# Side-chain substitutions in a minibinder against MraZ

A strand tryptophan, with a glutamate beside it and methionine-rich surface nearby, marks this site on the bacterial transcriptional regulator MraZ.

Target sequence: MGSVTGTYEHSIDAKGRLFIPAKLREELGDTFYLAMGVDTCLAIYPQESWDRFTEKFASLPVSKSKDMRSLFANAVKCVPDSQGRIVIPQRLRTYADLEKDVVIIGVHNRAEIWSAARWNSEEEEMTPEKMAALMDSLGM

Starting binder, 66 residues in three helices: SFSEDDRMRALLAEYYAALEESQRLGDEEAVELYRTAAMLMRMMPDPGQQMAVLRRLLEKVERARQ

Here is the predicted structure of the unmutated complex.
């Protein structure tokens, strides 16, 4: 599996559909899973990565895995249409505070869909000074 | 590579569980640290550095709770 990279600005249409860039589809494959992400975003996992991801949760102690069940329960299998679009269910749009404008980012082993407003705010907050301080605090 | 993906998935699962636990405990300092370090992880140029951020974050929060 190759690396999922890039930052792409797109919009969700009136029917809740979002174009997934061809560059990302090359790495995500013909079928992938759309799920709730960690930080008020959605995550897109290639089929193989999704299967292994859920398998790893099955291997965790029960106390570490029970709170993740709702995230898995809301995941949907996606096959882009002939125009490269997927339908984002309303429940997932509400979870990630998605409006019309979104940013799709590649995060190496997955893609993520963010509200454009939220992503821009998070990106602005991570100044070079804050990044350096955080890296130092983590021993990096 | 597939082995790096496997390691990343395991770390993400642990990170996710730790964040949810911090939210349940009302540990706002830990939640803020998880949120900002997750953004740092997304900005790292390669999977090895992304995994390093997650690993060190989990260790730091665990140590602080002891």
């Amino acid at each position: 599996m190759g690396s999922v990279t890039g930052t792409y600005e797109h919009s969700i249409d009136a029917k809740g559909r979002l174009f997934i860039p061809a560059k990302l589809r090359e790495e995500l494959g013909d079928t992938f899973y759309l799920a709730m992400g960690v930080d008020t975003c959605l995550a897109i996992y290639p089929q193989e990565s999704w299967d292994r991801f859920t398998e790893k949760f099955a291997s965790l102690p029960v106390s570490k895995s029970k709170d993740m069940r709702s995230l898995f329960a809301n995941a949907v299998k996606c096959v882009p249409d002939s125009q490269g679009r997927i339908v984002i269910p309303q429940r997932l749009r509400t979870y990630a505070d998605l409006e019309k404008d979104v940013v799709i980012i590649g995060v190496h082993n997955r893609a993520e869909i963010w509200s454009a407003a939220r992503w821009n705010s998070e990106e602005e907050e991570m100044t070079p000074e804050k990044m350096a301080a955080l890296m130092d605090s983590l021993g990096m | 590579s597939f082995s790096e993906d496997d390691r990343m998935r395991a770390l993400l699962a642990e990170y996710y569980a730790a964040l949810e636990e911090s939210q349940r405990l009302g540990d706002e300092e830990a939640v803020e640290l998880y949120r900002t370090a997750a953004m740092l992880m997304r900005m790292m140029p390669d999977p090895g550095q992304q995994m390093a951020v997650l690993r060190r974050l989990l260790e730091k929060v665990e140590r602080a709770r002891q």

Nothing was measured in a lab: every structure and outcome here came from a computational prediction. Substitutions always refer to the binder, and each variant was compared with the working design, the best up to that round.

## 1. A17->G and T36->A

The predicted effect of A17->G with T36->A on binding was favorable. Binder position 17 lost faint contacts with target K64 and M68, while position 36 left target K130 but still grazed M126 and L134. Smaller side chains may have eased the fit, though neither was tested alone. Both were carried forward.

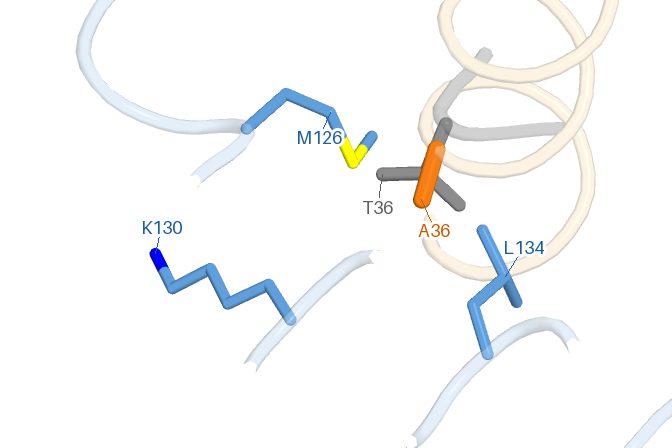
T36->A beside target M126, K130 and L134, with the old side chain gray, the new one orange and target residues blue. Only one of the repeated predictions is pictured each time, with dashes for its possible hydrogen bonds; only those that persist from model to model count as bonds in the text.

## 2. L33->G

With L33->G, predicted binding went down. The leucine had only brushed target L134, and glycine made no lasting contact. Glycine's flexibility may have loosened the binder's second helix.

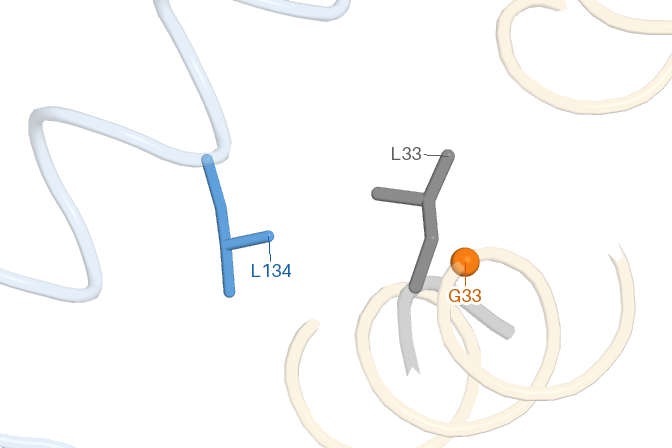
L33->G beside target L134.

## 3. D46->K

After D46->K, the binder was predicted to hold the target far more loosely than the working design did. The aspartate had grazed target H108, too little to explain the result, and the variant could not be placed reliably. Aspartate often caps the start of a helix and may have done so for the binder's third.

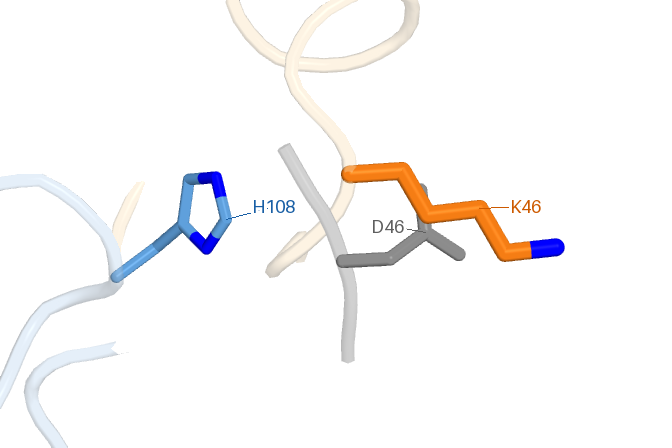
D46->K beside target H108.

## 4. R9->E and D46->L

For R9->E with D46->L, computed affinity decreased. Binder E9 replaced a like-charge approach to target R52 with a salt bridge, but binder D6 lost its own bridge to that arginine. Binder position 46 lost its faint contact with target H108. Either substitution could have caused the decline.

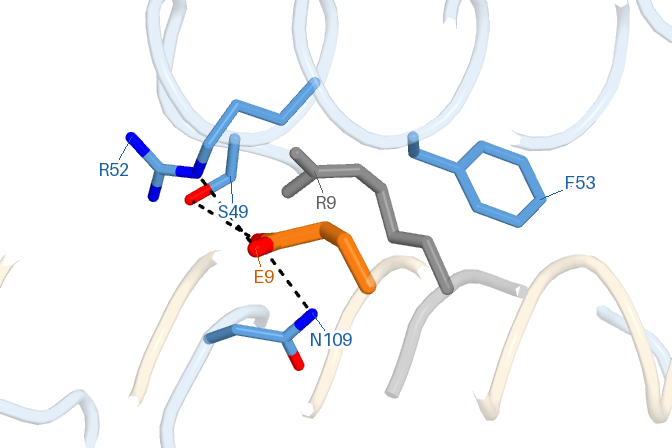
R9->E among target S49, R52, F53 and N109.

## 5. A10->I

The modelled effect of A10->I on binding was strongly unfavorable. The alanine had no consistent target contact, and the variant gave no dependable complex. A branched side chain may have been hard to accommodate as the first helix then lay.

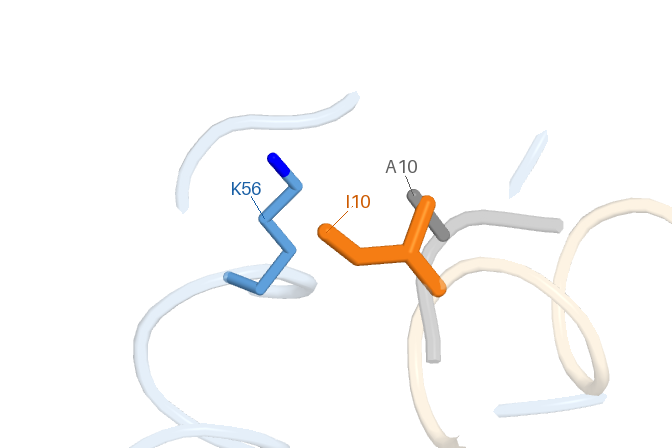
A10->I near target K56, with the variant overlaid on the earlier design's pose.

## 6. R42->Y

With R42->Y, predicted binding fell sharply. The arginine had formed salt bridges with target D39 and E112, hydrogen-bonded to the V38 backbone and rested against W114. The variant's placement was uncertain. Tyrosine lacks both the charge and the flexible reach that probably suited this acidic patch.

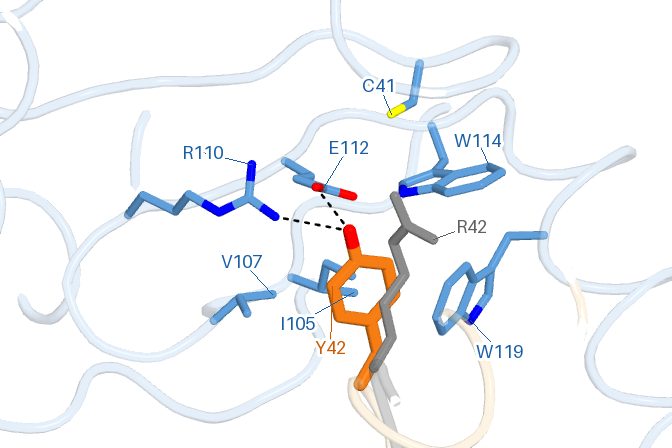
R42->Y among target residues including R110, E112 and W114.

## 7. Y16->F and M43->E

After Y16->F and M43->E, the binder's predicted grip was far looser. Binder Y16 had lain against target V38, D67 and L71, and binder M43 against target E123, M126 and M131. No reliable arrangement emerged. Glutamate would plausibly sit poorly beside an acid and methionines, but the lost tyrosine hydroxyl could also have mattered.

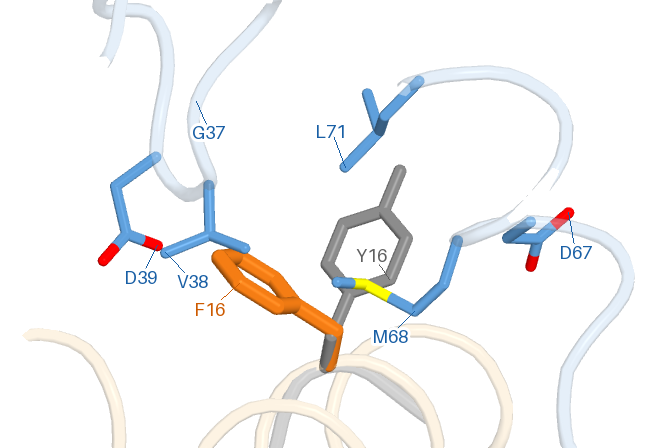
Y16->F overlaid on the earlier design's pose, near target V38, D67 and L71.

## 8. A13->Y and L40->V

For A13->Y with L40->V, modelled affinity decreased greatly. Binder A13 had touched target M68, and binder L40 had nestled against target M131, L134 and M135. Tyrosine may have crowded one spot, or valine underfilled the other, but the complex was too uncertain to tell.

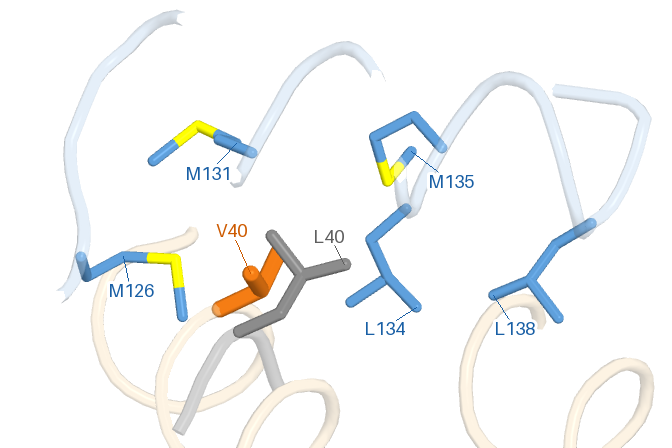
L40->V among target residues including M131, L134 and M135.

## 9. D6->W and D46->H

The computed effect of D6->W with D46->H on binding was strongly unfavorable. The pair removed a salt bridge to target R52 and the possible helix cap near target H108, leaving no trustworthy placement. Their separate costs remained unknown.

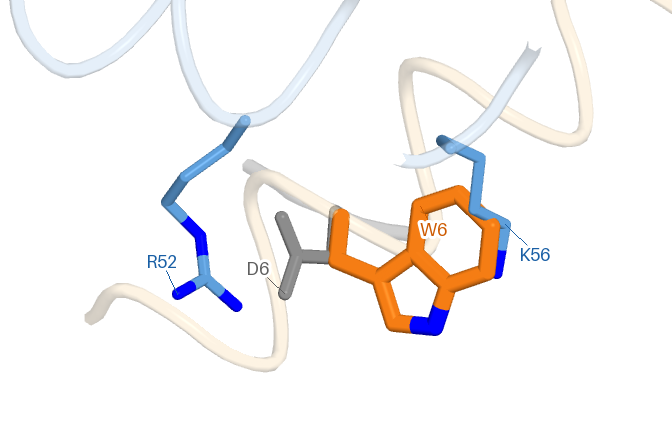
D6->W overlaid on the earlier design's pose, near target R52 and K56.

## 10. L57->A

With L57->A, predicted binding rose sharply. Both side chains merely skimmed target L138, so local contacts did not explain the gain. Farther away, binder S1 and D5 gained hydrogen bonds to target K56 and N109, respectively, and binder D6 traded its bridge to target R52 for contact with F53. The smaller residue may have let the helices settle differently. It joined the working design.

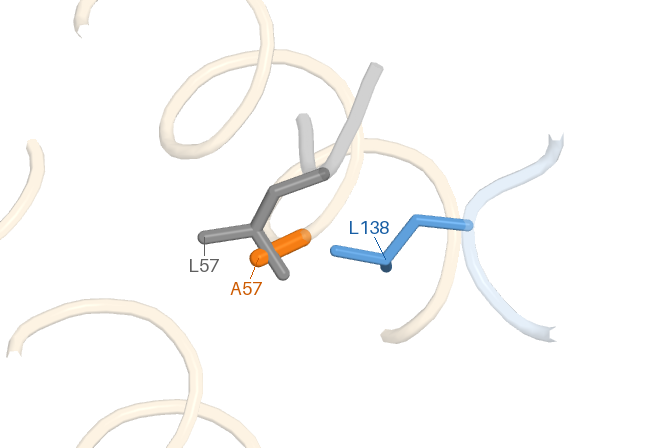
L57->A beside target L138.

## 11. L33->P

After L33->P, the binder was expected to hold on far more loosely. Proline kept a faint contact with target L138 but not L134, and the binder shifted, losing its hydrogen bond to target K56. Like glycine, proline favors helices poorly, suggesting that this position mattered through the fold.

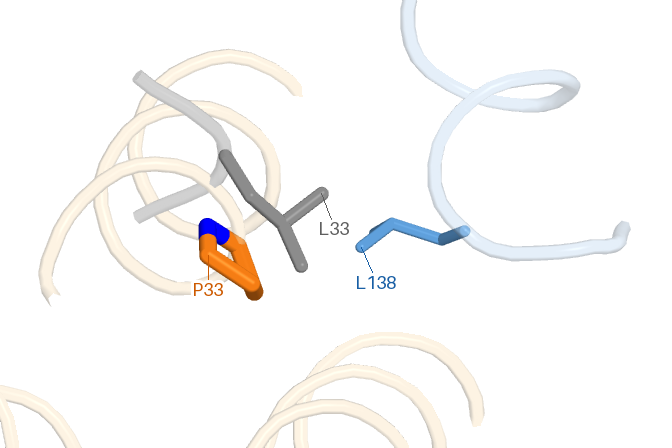
L33->P beside target L138, with the old binder overlaid on the new pose.

## 12. D46->L and A57->L

For D46->L with A57->L, predicted affinity decreased greatly. The two positions still only grazed target H108 and L138, while the hydrogen bonds gained in round 10 disappeared. Reversing that round probably contributed, and losing the aspartate may have too.

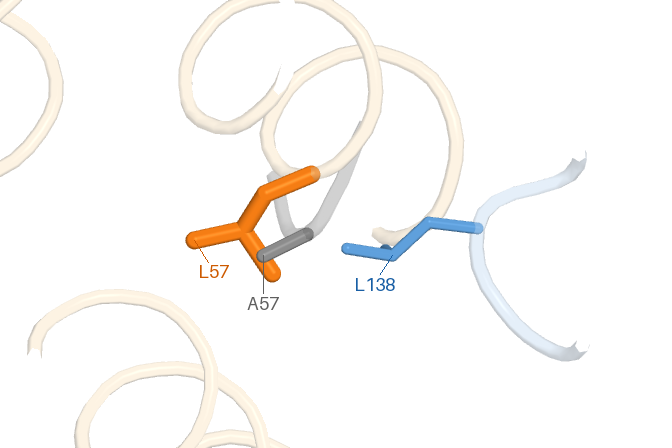
A57->L beside target L138.

## 13. R9->M and M39->R

The predicted effect of R9->M with M39->R on binding was unfavorable. Binder M9 gave up a hydrogen bond to target S49 and added contact with W50. Binder R39 gained a salt bridge to target E122 but lost methionine's packing against W114 and W119. That may have been a poor trade, although it was not isolated.

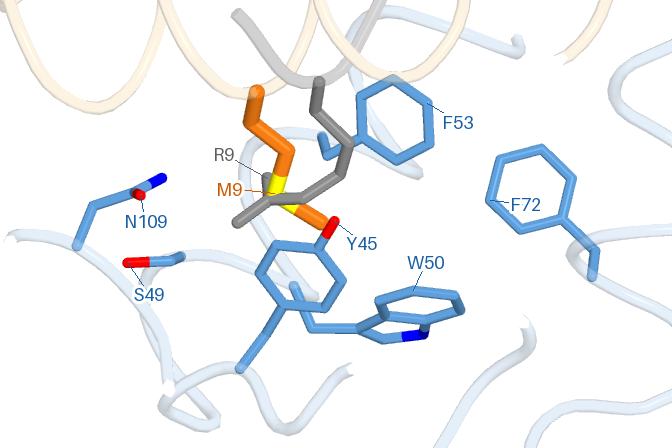
R9->M among target residues including Y45, S49, W50 and F53.

## 14. R9->M and Y16->R

With R9->M and Y16->R, modelled binding went up. Binder M9 again added target W50 to its contacts with Y45, S49 and F53, a largely aromatic patch likely to suit a flexible nonpolar chain. Binder position 16 stayed on target M36 and exchanged S70 and L71 for V38. Neither could be credited alone, and both entered the working design.

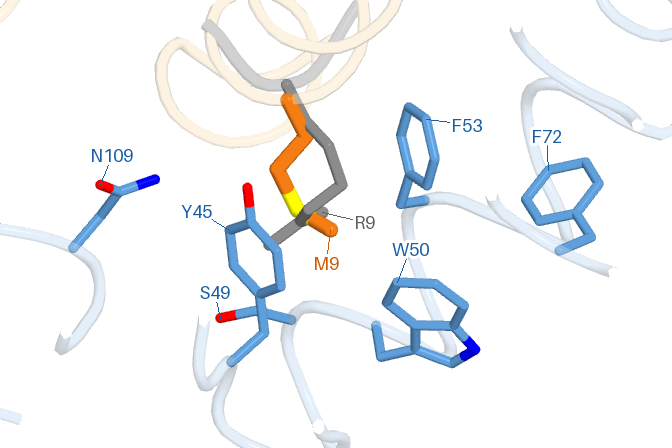
R9->M with the target aromatics Y45, W50, F53 and F72.

## 15. R42->E and R56->I

After R42->E and R56->I, the binder's computed hold was far looser. The first put a negative charge where arginine had paired with target E112. The second removed the group that hydrogen-bonded to the backbone of target L138 and G139. Either might explain why no convincing complex was found.

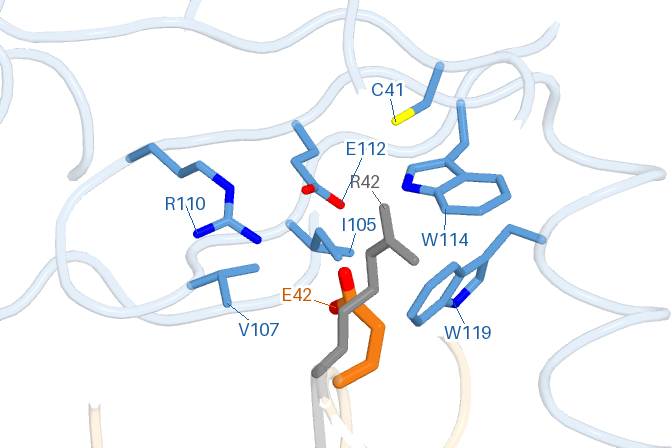
R42->E overlaid on the earlier design's pose, near target R110, E112 and W114.

## 16. M9->L and L12->I

For M9->L with L12->I, predicted affinity decreased. Binder position 9 kept its aromatic partners and swapped target S49 for L71, while position 12 stayed against target V38 and R110. These similar contacts offered no clear explanation.

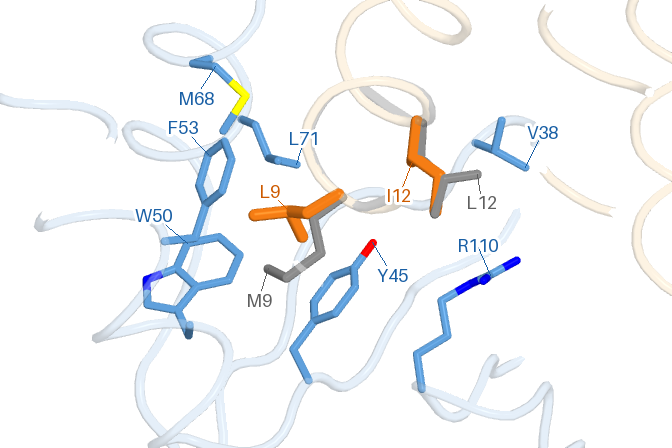
M9->L and L12->I near target V38, Y45, W50, F53, L71 and R110.

## 17. A10->I

The modelled effect of A10->I on binding was roughly neutral, and alanine was retained. Isoleucine kept contact with target F53 and reached L60 instead of F57. The contrast with round 5 suggested that the intervening substitutions had made room for it.

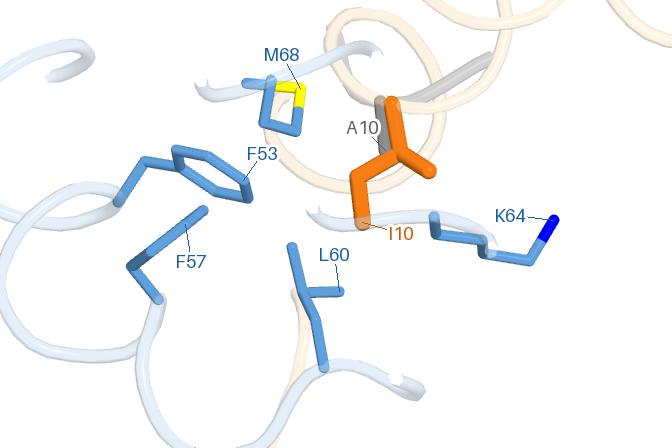
A10->I among target residues including F53, F57 and L60.

## 18. E21->K

With E21->K, predicted binding stayed about level. Neither side chain engaged the target consistently, which probably made the charge reversal tolerable. The working design was unchanged.

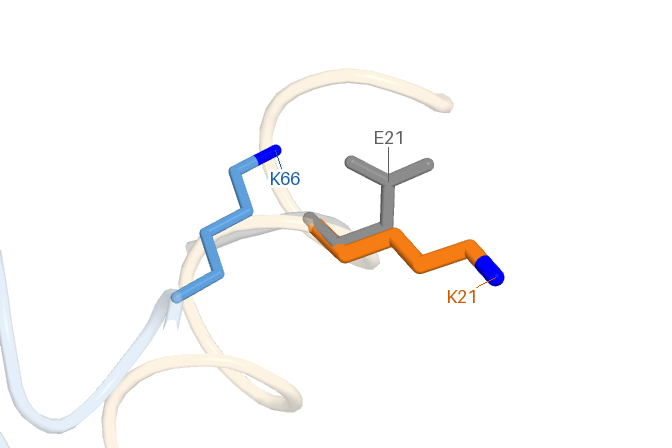
E21->K near target K66.

## The resulting design and the site's preferences

The best design was that of round 14, carrying R9->M, Y16->R, A17->G, T36->A and L57->A. Its predicted binding was far better than the starting binder's, and its interface was modelled with confidence.

Final sequence: SFSEDDRMMALLAEYRGALEESQRLGDEEAVELYRAAAMLMRMMPDPGQQMAVLRRALEKVERARQ

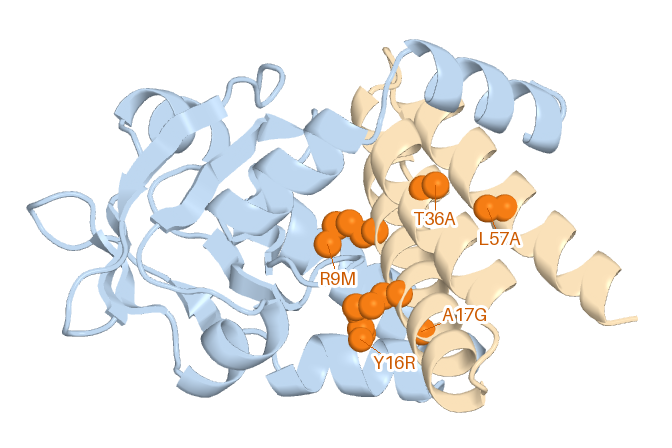
The whole final complex, with the target pale blue, the binder pale orange and side chains that differ from the start as orange spheres.

The predictions favored arginine at binder position 42, against target E112, W114 and the V38 backbone. Contacts and paired substitutions also pointed, less directly, to methionine at binder position 9 for target Y45, W50 and F53, and to binder M39, L40 and M43 for the target's tryptophans and methionines. Similar evidence supported binder R16 against target M36 and V38, and binder R56 at the backbone of target L138 and G139.

At the binder's margins, the predictions preferred alanine to leucine at 57 and favored keeping aspartate at 46. Position 21 accepted either charge, while tolerance of bulk at 10 depended on the rest of the design. The substitutions most clearly disfavored on their own were glycine or proline at 33, tyrosine at 42 and lysine at 46.